# Case Study: A Minibinder on the Strand and Helix Face of an NAD(P)-Binding Domain

Y92 was the most distinctive residue of this site: an aromatic side chain on a target helix, met by several residues of the binder. The target was an NAD(P)-binding domain-containing protein from Bacillales, and the binder a minibinder of 67 residues.

Target sequence: MLIIVIGGAGSLYVDEEKTTPLYKTPDFPDFIYPTAENAAKSLEILQQTDSIKWTFISPAAEFDYEGKRTGSYQKGKDHLIFNSKGKSYVSYADFAIALVDEIENPQHINERFTVVSESE

Starting design: QLIMKVQIVEKGGIRRLILYLYDRDKKRMVRIIFNGEVDDDELMEEAKEVLKERFGVEPEEVEEEEQ

Predicted complex (target, then binder):
């Protein structure tokens, strides 16, 4: 059995040295901090286990439920990544494509990945 | 054939939506855990649309009660 956790973007690192996750930056909204912290802790727990097959998918910093389906996305690992317009952005529609792609053909067993897609 | 179950789990005042997908032909289960940061229902509906396109039919839903 594969467990896929739809996490948040909060645990993505903003610096190359992996010292500062997004949810600990000054501009991160206070009202989603508890949820982001819990998601980050869930990722840490998964990273400590070897008894299950897991994948953790982080959206981009901007996760747009009204965004269009472009049909494509770019993948990253543990760092915040950006689309061609310099935005850390993904639509729900494109994220759902990335999720179902991973369901059908797992490529990220026991790791986290993130996705961005093109914005208007 | 793809079977889908939706479960809502409440623990410590936090609601968590869990989607179970079972492919009867491949005998493979995938469990998807939504963390509640955004509108999980809307995201699940987007995922269902993609699944319908990929599998040619809507997944068979079996509802589960809250725990």
């Amino acid at each position: 059995m594969l467990i896929i956790v739809i996490g948040g973007a909060g645990s993505l690192y903003v610096d190359e040295e992996k010292t500062t996750p997004l949810y600990k930056t000054p501009d991160f909204p206070d009202f989603i901090y508890p949820t982001a912290e819990n998601a980050a802790k869930s990722l840490e727990i998964l990273q400590q286990t070897d008894s299950i097959k897991w994948t953790f998918i982080s959206p981009a910093a901007e996760f747009d439920y009204e965004g269009k389906r472009t049909g494509s996305y770019q993948k990253g690992k543990d760092h915040l990544i950006f689309n061609s317009k310099g935005k850390s952005y993904v639509s729900y529609a494109d994220f759902a494509i990335a999720l179902v792609d991973e369901i059908e053909n797992p490529q990220h067993i026991n790791e986290r990945f993130t996705v961005v897609s093109e914005s208007e | 054939q793809l079977i889908m179950k939706v479960q809502i789990v409440e623990k410590g005042g936090i609601r968590r939506l869990i989607l179970y997908l079972y492919d009867r032909d491949k005998k493979r289960m995938v469990r998807i855990i939504f963390n509640g940061e955004v509108d999980d229902d809307e995201l699940m509906e987007e995922a269902k649309e993609v699944l319908k396109e990929r599998f040619g039919v809507e997944p068979e839903e079996v509802e589960e009660e809250e725990q």

Around Y92, the target offered three kinds of surface. The first was a strand, L2 to I6, whose backbone hydrogen-bonded with the backbone of the binder's third strand (M29, R31 and I33) and of the loop residue N35. The second was a nonpolar helical surface (F95, A96, I97, L99, V100 and I103), covered by I32 on that strand and by L43, V50 and L51 on the binder's first helix. The third was charged: the binder's R54 formed salt bridges with the target's D101 and E104, and its E53 with the target's R69.

All structures and outcomes here were computed: each verdict came from a structure prediction model's view of the interface, and none was tested by experiment.

## 1. I33F and E46Y

The first step combined I33F, on the binder's third strand, with E46Y, on its first helix. Predicted binding outlook: strongly negative, so the starting design remained the best design so far. I33 had packed against the target's I3 and V5 while its backbone paired with I4 and I6, and F33 kept all of this. Y46 still packed on Y92 and A93, and its side chain added a hydrogen bond to the backbone of Y65. Elsewhere, L21 lost its contact with I103 and I32 its contact with L99. These small losses hardly account for so large a predicted drop; the bulk of two added aromatic rings may have been poorly accommodated.

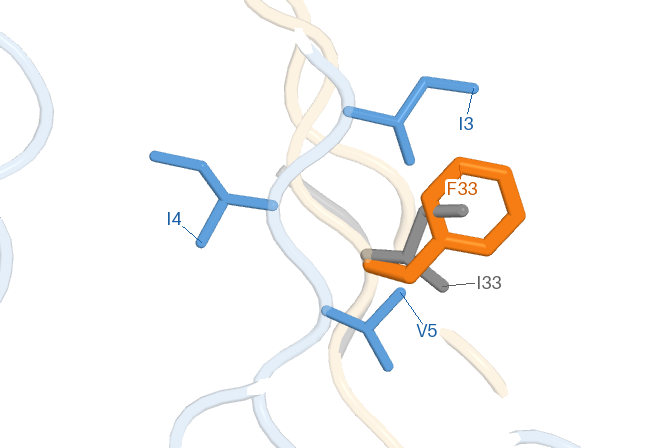
Close-up of I33F near the target's I3, I4 and V5, with the old side chain in gray, the new one in orange and the target's residues in blue. Dashes in these pictures mark polar contacts in a single prediction; the text follows the consensus of the predictions, so the two can differ.

## 2. V30I and E42I

This step paired V30I, on the third strand, with E42I, at the start of the first helix. The modelled verdict was inconsequential, and neither mutation was carried forward. I30 rested on the target's I4 and I103 just as V30 had. E42 had packed against Y92; I42 did the same and also reached Y65. The likely reason is that valine and isoleucine are similar nonpolar side chains, while the contact with Y92 did not depend on the glutamate's charge.

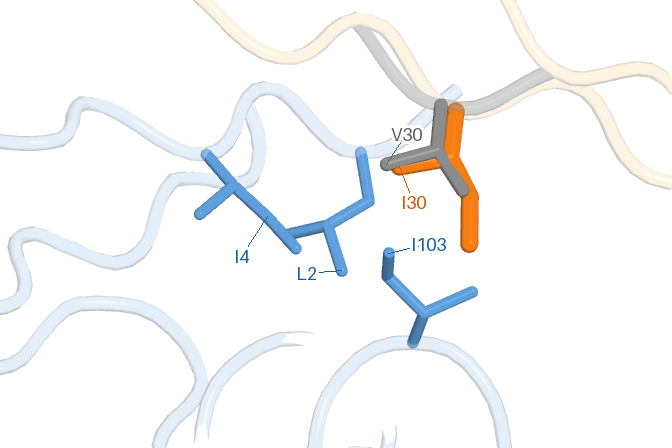
Close-up of V30I with the target's L2, I4 and I103.

## 3. R28K and L51V

Here R28K, on the third strand, was joined by L51V, on the first helix. The pair was annotated as affinity-lowering by prediction, and the best design so far stood unchanged. The side chain of R28 had hydrogen-bonded to the backbone of the target's I103, whereas K28 held no lasting contact. L51 had packed on V100, and V51 only grazed it. A shorter nonpolar side chain probably covered V100 less well, though the step could not divide the loss between the two positions.

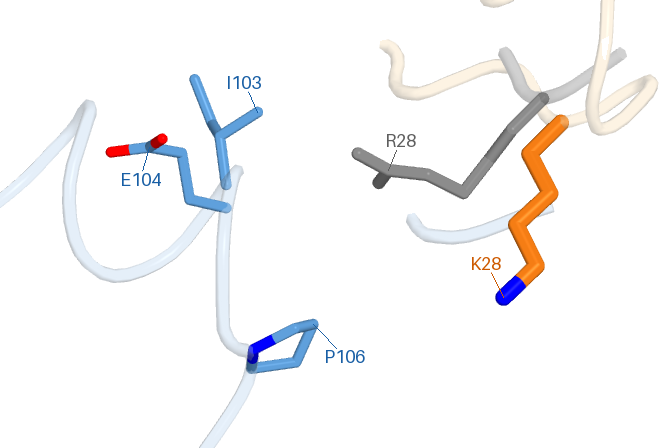
Close-up of R28K with the target's I103, E104 and P106.

## 4. R31Y and I33V

Two third-strand residues changed together, R31Y and I33V. The variant would bind the target worse, according to the prediction, and it was set aside. R31 had packed on M1; Y31 turned to I3 instead, keeping the backbone hydrogen bonds with L2 and I4. V33 also kept its backbone pairing, with I4 and I6, but lost the side-chain packing on I3 and V5. Valine is smaller than isoleucine, which plausibly explains that lost packing. A new contact between the binder's D39 and Y92 did not offset the predicted cost.

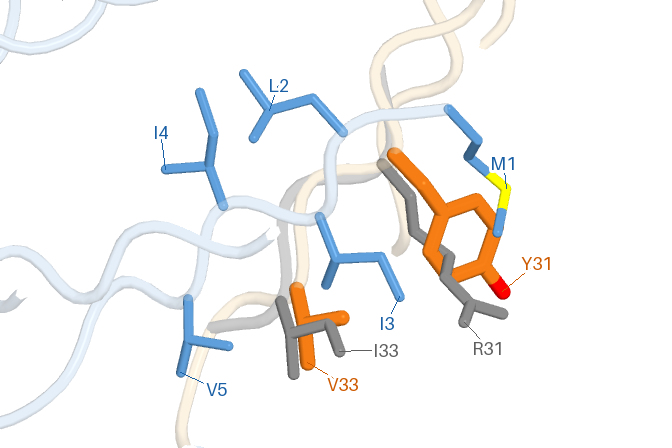
Close-up of R31Y and I33V with the target's M1, L2, I3, I4 and V5.

## 5. V30I and V38P

V30I returned, this time with V38P in the loop before the first helix. When the pair was modelled, the complex was stabilized, and both mutations were carried forward. I30 again packed on I4 and I103. V38 had touched the target's F63 and Y92, but P38 held no lasting contact. D39 exchanged its backbone hydrogen bond to Y92 for packing against that residue, while I33 lost V5 and E37 lost T35. The contact list, shorter overall, does not explain the gain. Proline does restrict a loop's flexibility, which may have helped, but no variant tested V38P alone.

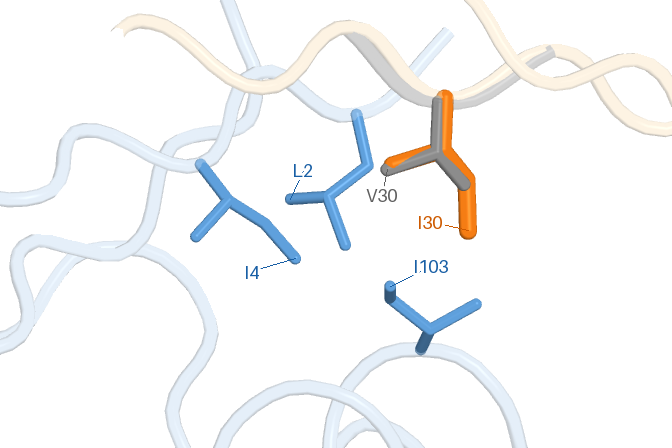
Close-up of V30I with the target's L2, I4 and I103.

## 6. R28Q and M29W

The next step changed two neighbors on the third strand, R28Q and M29W. Predicted binding outlook: negative; the design carrying I30 and P38 remained the best so far. Q28 lost the side-chain hydrogen bond to the backbone of I103 and merely brushed L2. W29 still packed on M1 and kept its backbone hydrogen bond with L2, but I30 no longer reached I103. Glutamine is shorter than arginine and uncharged, a likely reason for the contact lost at position 28.

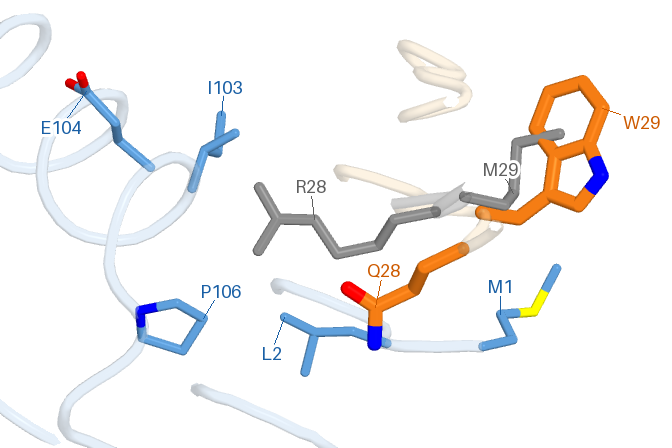
Close-up of M29W and R28Q with the target's M1, L2, I103, E104 and P106.

## 7. I32F and V50E

I32F, on the third strand, was combined with V50E, on the first helix. The modelled verdict was severely detrimental, and neither was kept. I32 had packed among I4, I6, L99 and I103, and V50 against A96, I97 and V100. The variant could not be placed with confidence, so its new contacts cannot be read. A plausible cause is the negative charge that V50E brought to a nonpolar surface, although I32F may have contributed.

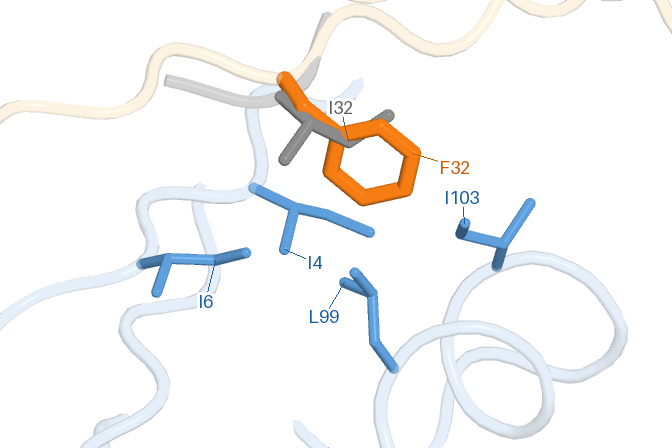
Close-up of I32F with the target's I4, I6, L99 and I103.

## 8. F34Y and R54L

This step joined F34Y, in the loop after the third strand, to R54L, near the end of the first helix. The variant was annotated as strongly affinity-lowering by prediction, and the best design so far was retained. F34 had packed on I6, while R54 had packed on V100 and formed salt bridges with D101 and E104. No reliable placement emerged for the variant. Leucine carries no charge and could not have replaced those salt bridges, which probably mattered; the share due to F34Y is unknown.

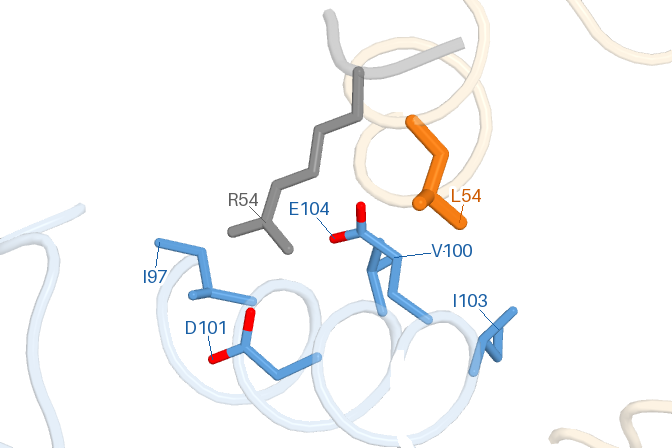
Close-up of R54L, the variant laid onto the earlier design's pose, with the target's I97, V100, D101, I103 and E104.

## 9. D39I and L51M

D39I, in the loop leading into the first helix, came with L51M, on that helix. The variant would bind the target much worse, by the model's estimate, and was not adopted. D39 had packed on Y92, but I39 made no lasting contact. M51 still packed on V100, where the binder's F55 now joined it, and N35 lost its packing on G7. Since M51 kept its contact, the loss of D39 beside Y92 is the likelier source of trouble, though these changes seem modest for so large a predicted effect.

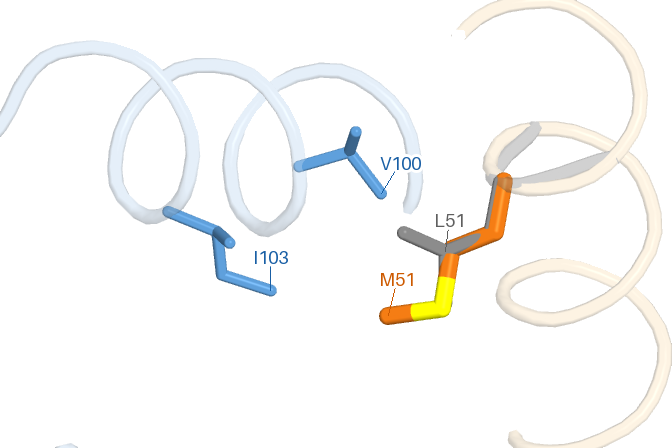
Close-up of L51M with the target's V100 and I103.

## 10. Y20N and M29R

Y20N, on the second strand, was paired with M29R, on the third. When the variant was modelled, the complex was stabilized, and both mutations joined the best design so far. Neither Y20 nor N20 had a lasting contact with the target. R29 packed on M1 and paired through its backbone with L2, exactly as M29 had, while R31 lost its own packing on M1. The contacts therefore do not explain the predicted gain. One possibility is that two more polar side chains suited exposed positions better, but their separate effects are unknown.

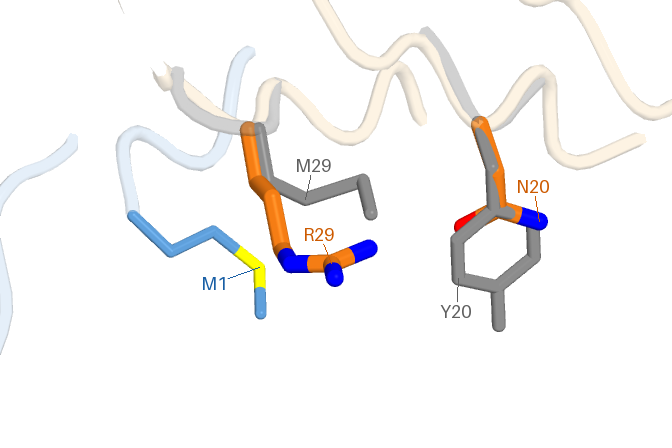
Close-up of M29R and Y20N with the target's M1.

## 11. I30N and E46I

I30N, on the third strand, was tested with E46I, on the first helix. Predicted binding outlook: strongly negative, and the best design so far was unaltered. I30 had packed on I4 and I103, and E46 on Y92 and A93. The model gave no dependable position for the variant, leaving its contacts unknown. Asparagine's polar side chain was probably a poor match for two isoleucines, though E46I cannot be excused.

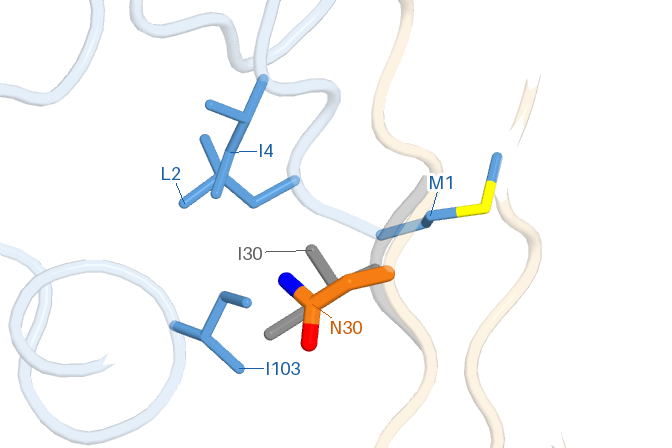
Close-up of I30N with the target's M1, L2, I4 and I103.

## 12. E37K and E49K

Two glutamates became lysines: E37K in the loop before the first helix, and E49K on the helix itself. The modelled verdict was detrimental, and both were dropped. E37 had only skimmed T35, whereas K37 packed on it. Position 49 had no lasting contact before or after. R28 gained packing on P106 and I32 gained I4, but N35 lost its backbone hydrogen bonds with I6. That lost strand pairing is the clearest candidate for the predicted decline.

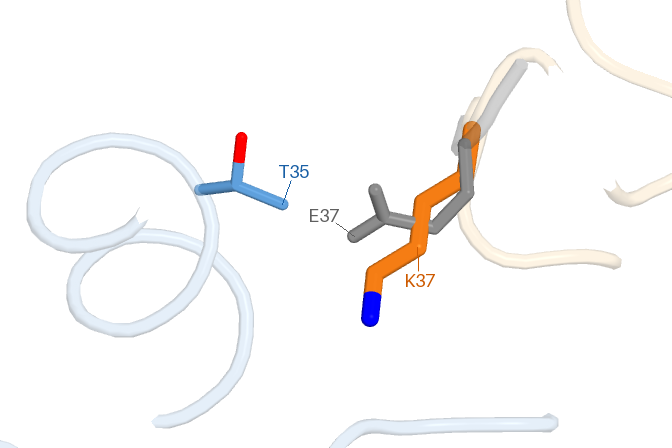
Close-up of E37K with the target's T35.

## 13. E42I and E49K

E42I and E49K, both on the first helix, were tried together. The pair was annotated as affinity-preserving by prediction, so the best design so far stayed in place. I42 packed on Y92, as E42 had, and added Y65. K49 came only marginally near R69. An isoleucine beside two tyrosines is reasonable nonpolar chemistry, yet the extra contact brought no predicted benefit.

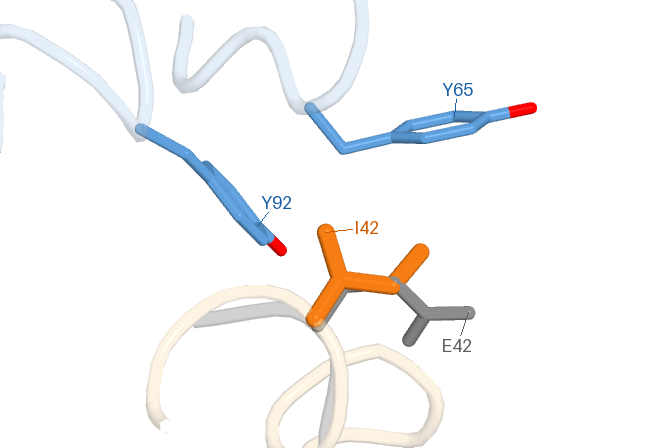
Close-up of E42I with the target's Y65 and Y92.

## 14. F34E and E53D

F34E, in the loop, accompanied E53D, late in the first helix. The variant would bind the target far worse, the model suggested, and it went no further. E34 still lay against I6, as F34 had. D53 scarcely met R69, losing the salt bridge of E53, although E46 formed a new one with R69. K26 also lost its side-chain hydrogen bond to the backbone of E104, and N35 its packing on G7. A charged group against nonpolar I6 was probably unfavorable, even with contact maintained.

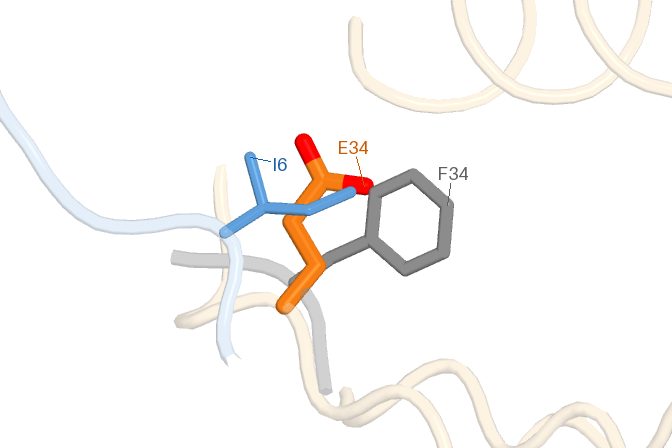
Close-up of F34E with the target's I6.

## 15. L43I and E46Q

This step changed two first-helix residues, L43I and E46Q. When the variant was modelled, the complex was destabilized, and neither mutation was kept. L43 had packed on I6, F63, Y92 and F95; I43 kept all but I6. Q46 kept A93 but lost Y92. New contacts appeared between N35 and A39, and as a hydrogen bond between D39 and Y92. The two lost contacts probably outweighed these, with no way to rank the mutations.

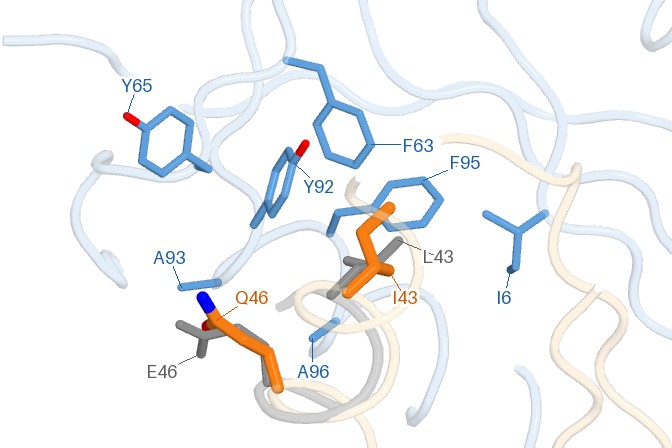
Close-up of L43I and E46Q with the target's I6, F63, Y65, Y92, A93, F95 and A96.

## 16. R29H and A47I

R29H, on the third strand, was joined by A47I, on the first helix. Predicted binding outlook: neutral, leaving the best design so far as it was. H29 kept the packing on M1 and the backbone hydrogen bond with L2. A47 had only lightly touched A96, L99 and V100, whereas I47 packed on A96 and L99. Against that, L21 and I32 lost I103, and K26 lost its hydrogen bond to the backbone of E104. The larger nonpolar side chain's gain was probably balanced by these losses.

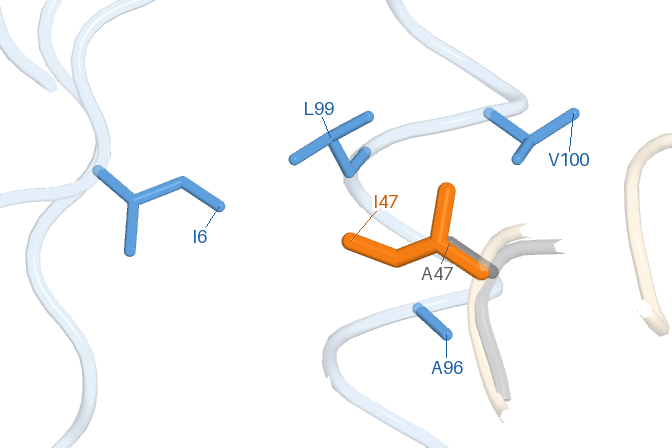
Close-up of A47I with the target's I6, A96, L99 and V100.

## 17. F34K and E53G

F34K, in the loop, was combined with E53G, on the first helix. The modelled verdict was severely detrimental, and neither mutation was carried forward. F34 had packed on I6, and E53 had formed a salt bridge with R69. The variant's placement was too uncertain to show what replaced them. Glycine has no side chain with which to meet R69, and lysine put a charge where a nonpolar ring had been; either could have contributed.

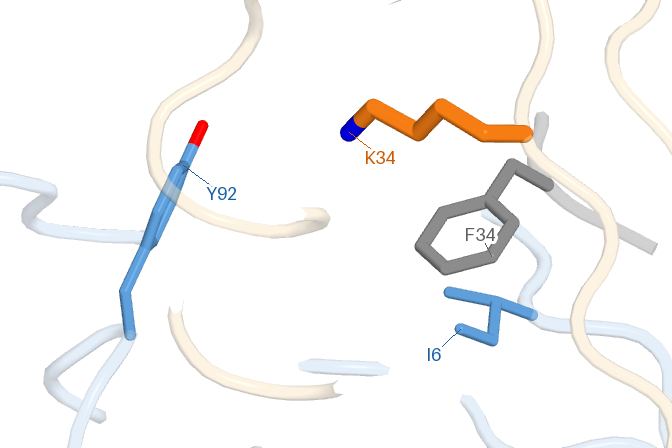
Close-up of F34K, the variant laid onto the earlier design's pose, with the target's I6 and Y92.

## The Final Design and Its Lessons

The overall best was the design from step 10, carrying V30I, V38P, Y20N and M29R. It was predicted to bind far better than the starting design.

Final design: QLIMKVQIVEKGGIRRLILNLYDRDKKRRIRIIFNGEPDDDELMEEAKEVLKERFGVEPEEVEEEEQ

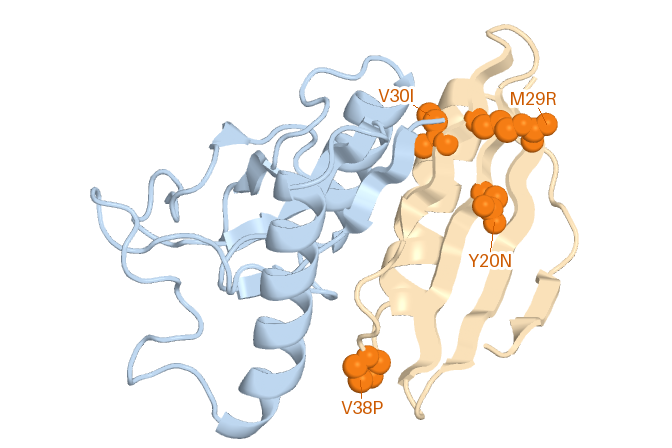
The whole final complex, with the target in pale blue, the binder in pale orange and the side chains that differ from the start shown as orange spheres.

The predictions favored a binder strand that pairs with the target's L2, I4 and I6 through its backbone and presents nonpolar side chains at positions 30, 32 and 33. Isoleucine served at all three. Asparagine at 30, phenylalanine at 32, and phenylalanine or valine at 33 all appeared in weaker pairs. Position 34 favored phenylalanine against I6: tyrosine, glutamate and lysine each accompanied a large predicted loss, though always with a second mutation.

On the helix, the predictions favored leucine at 43 and 51 and valine at 50, facing the target's nonpolar surface; a charge at 50 is best avoided. Near Y92, they favored keeping D39 and E46, while position 42 accepted glutamate or isoleucine.

Charge appeared to matter at the edges. R54 suited the acidic D101 and E104, E53 suited R69, and R28 suited the backbone of I103. Replacements at all three came only in losing pairs, so their individual weights remain uncertain. Position 29 accepted arginine or histidine beside M1. Proline at 38 and asparagine at 20 belonged to improved pairs, but their contacts do not show why.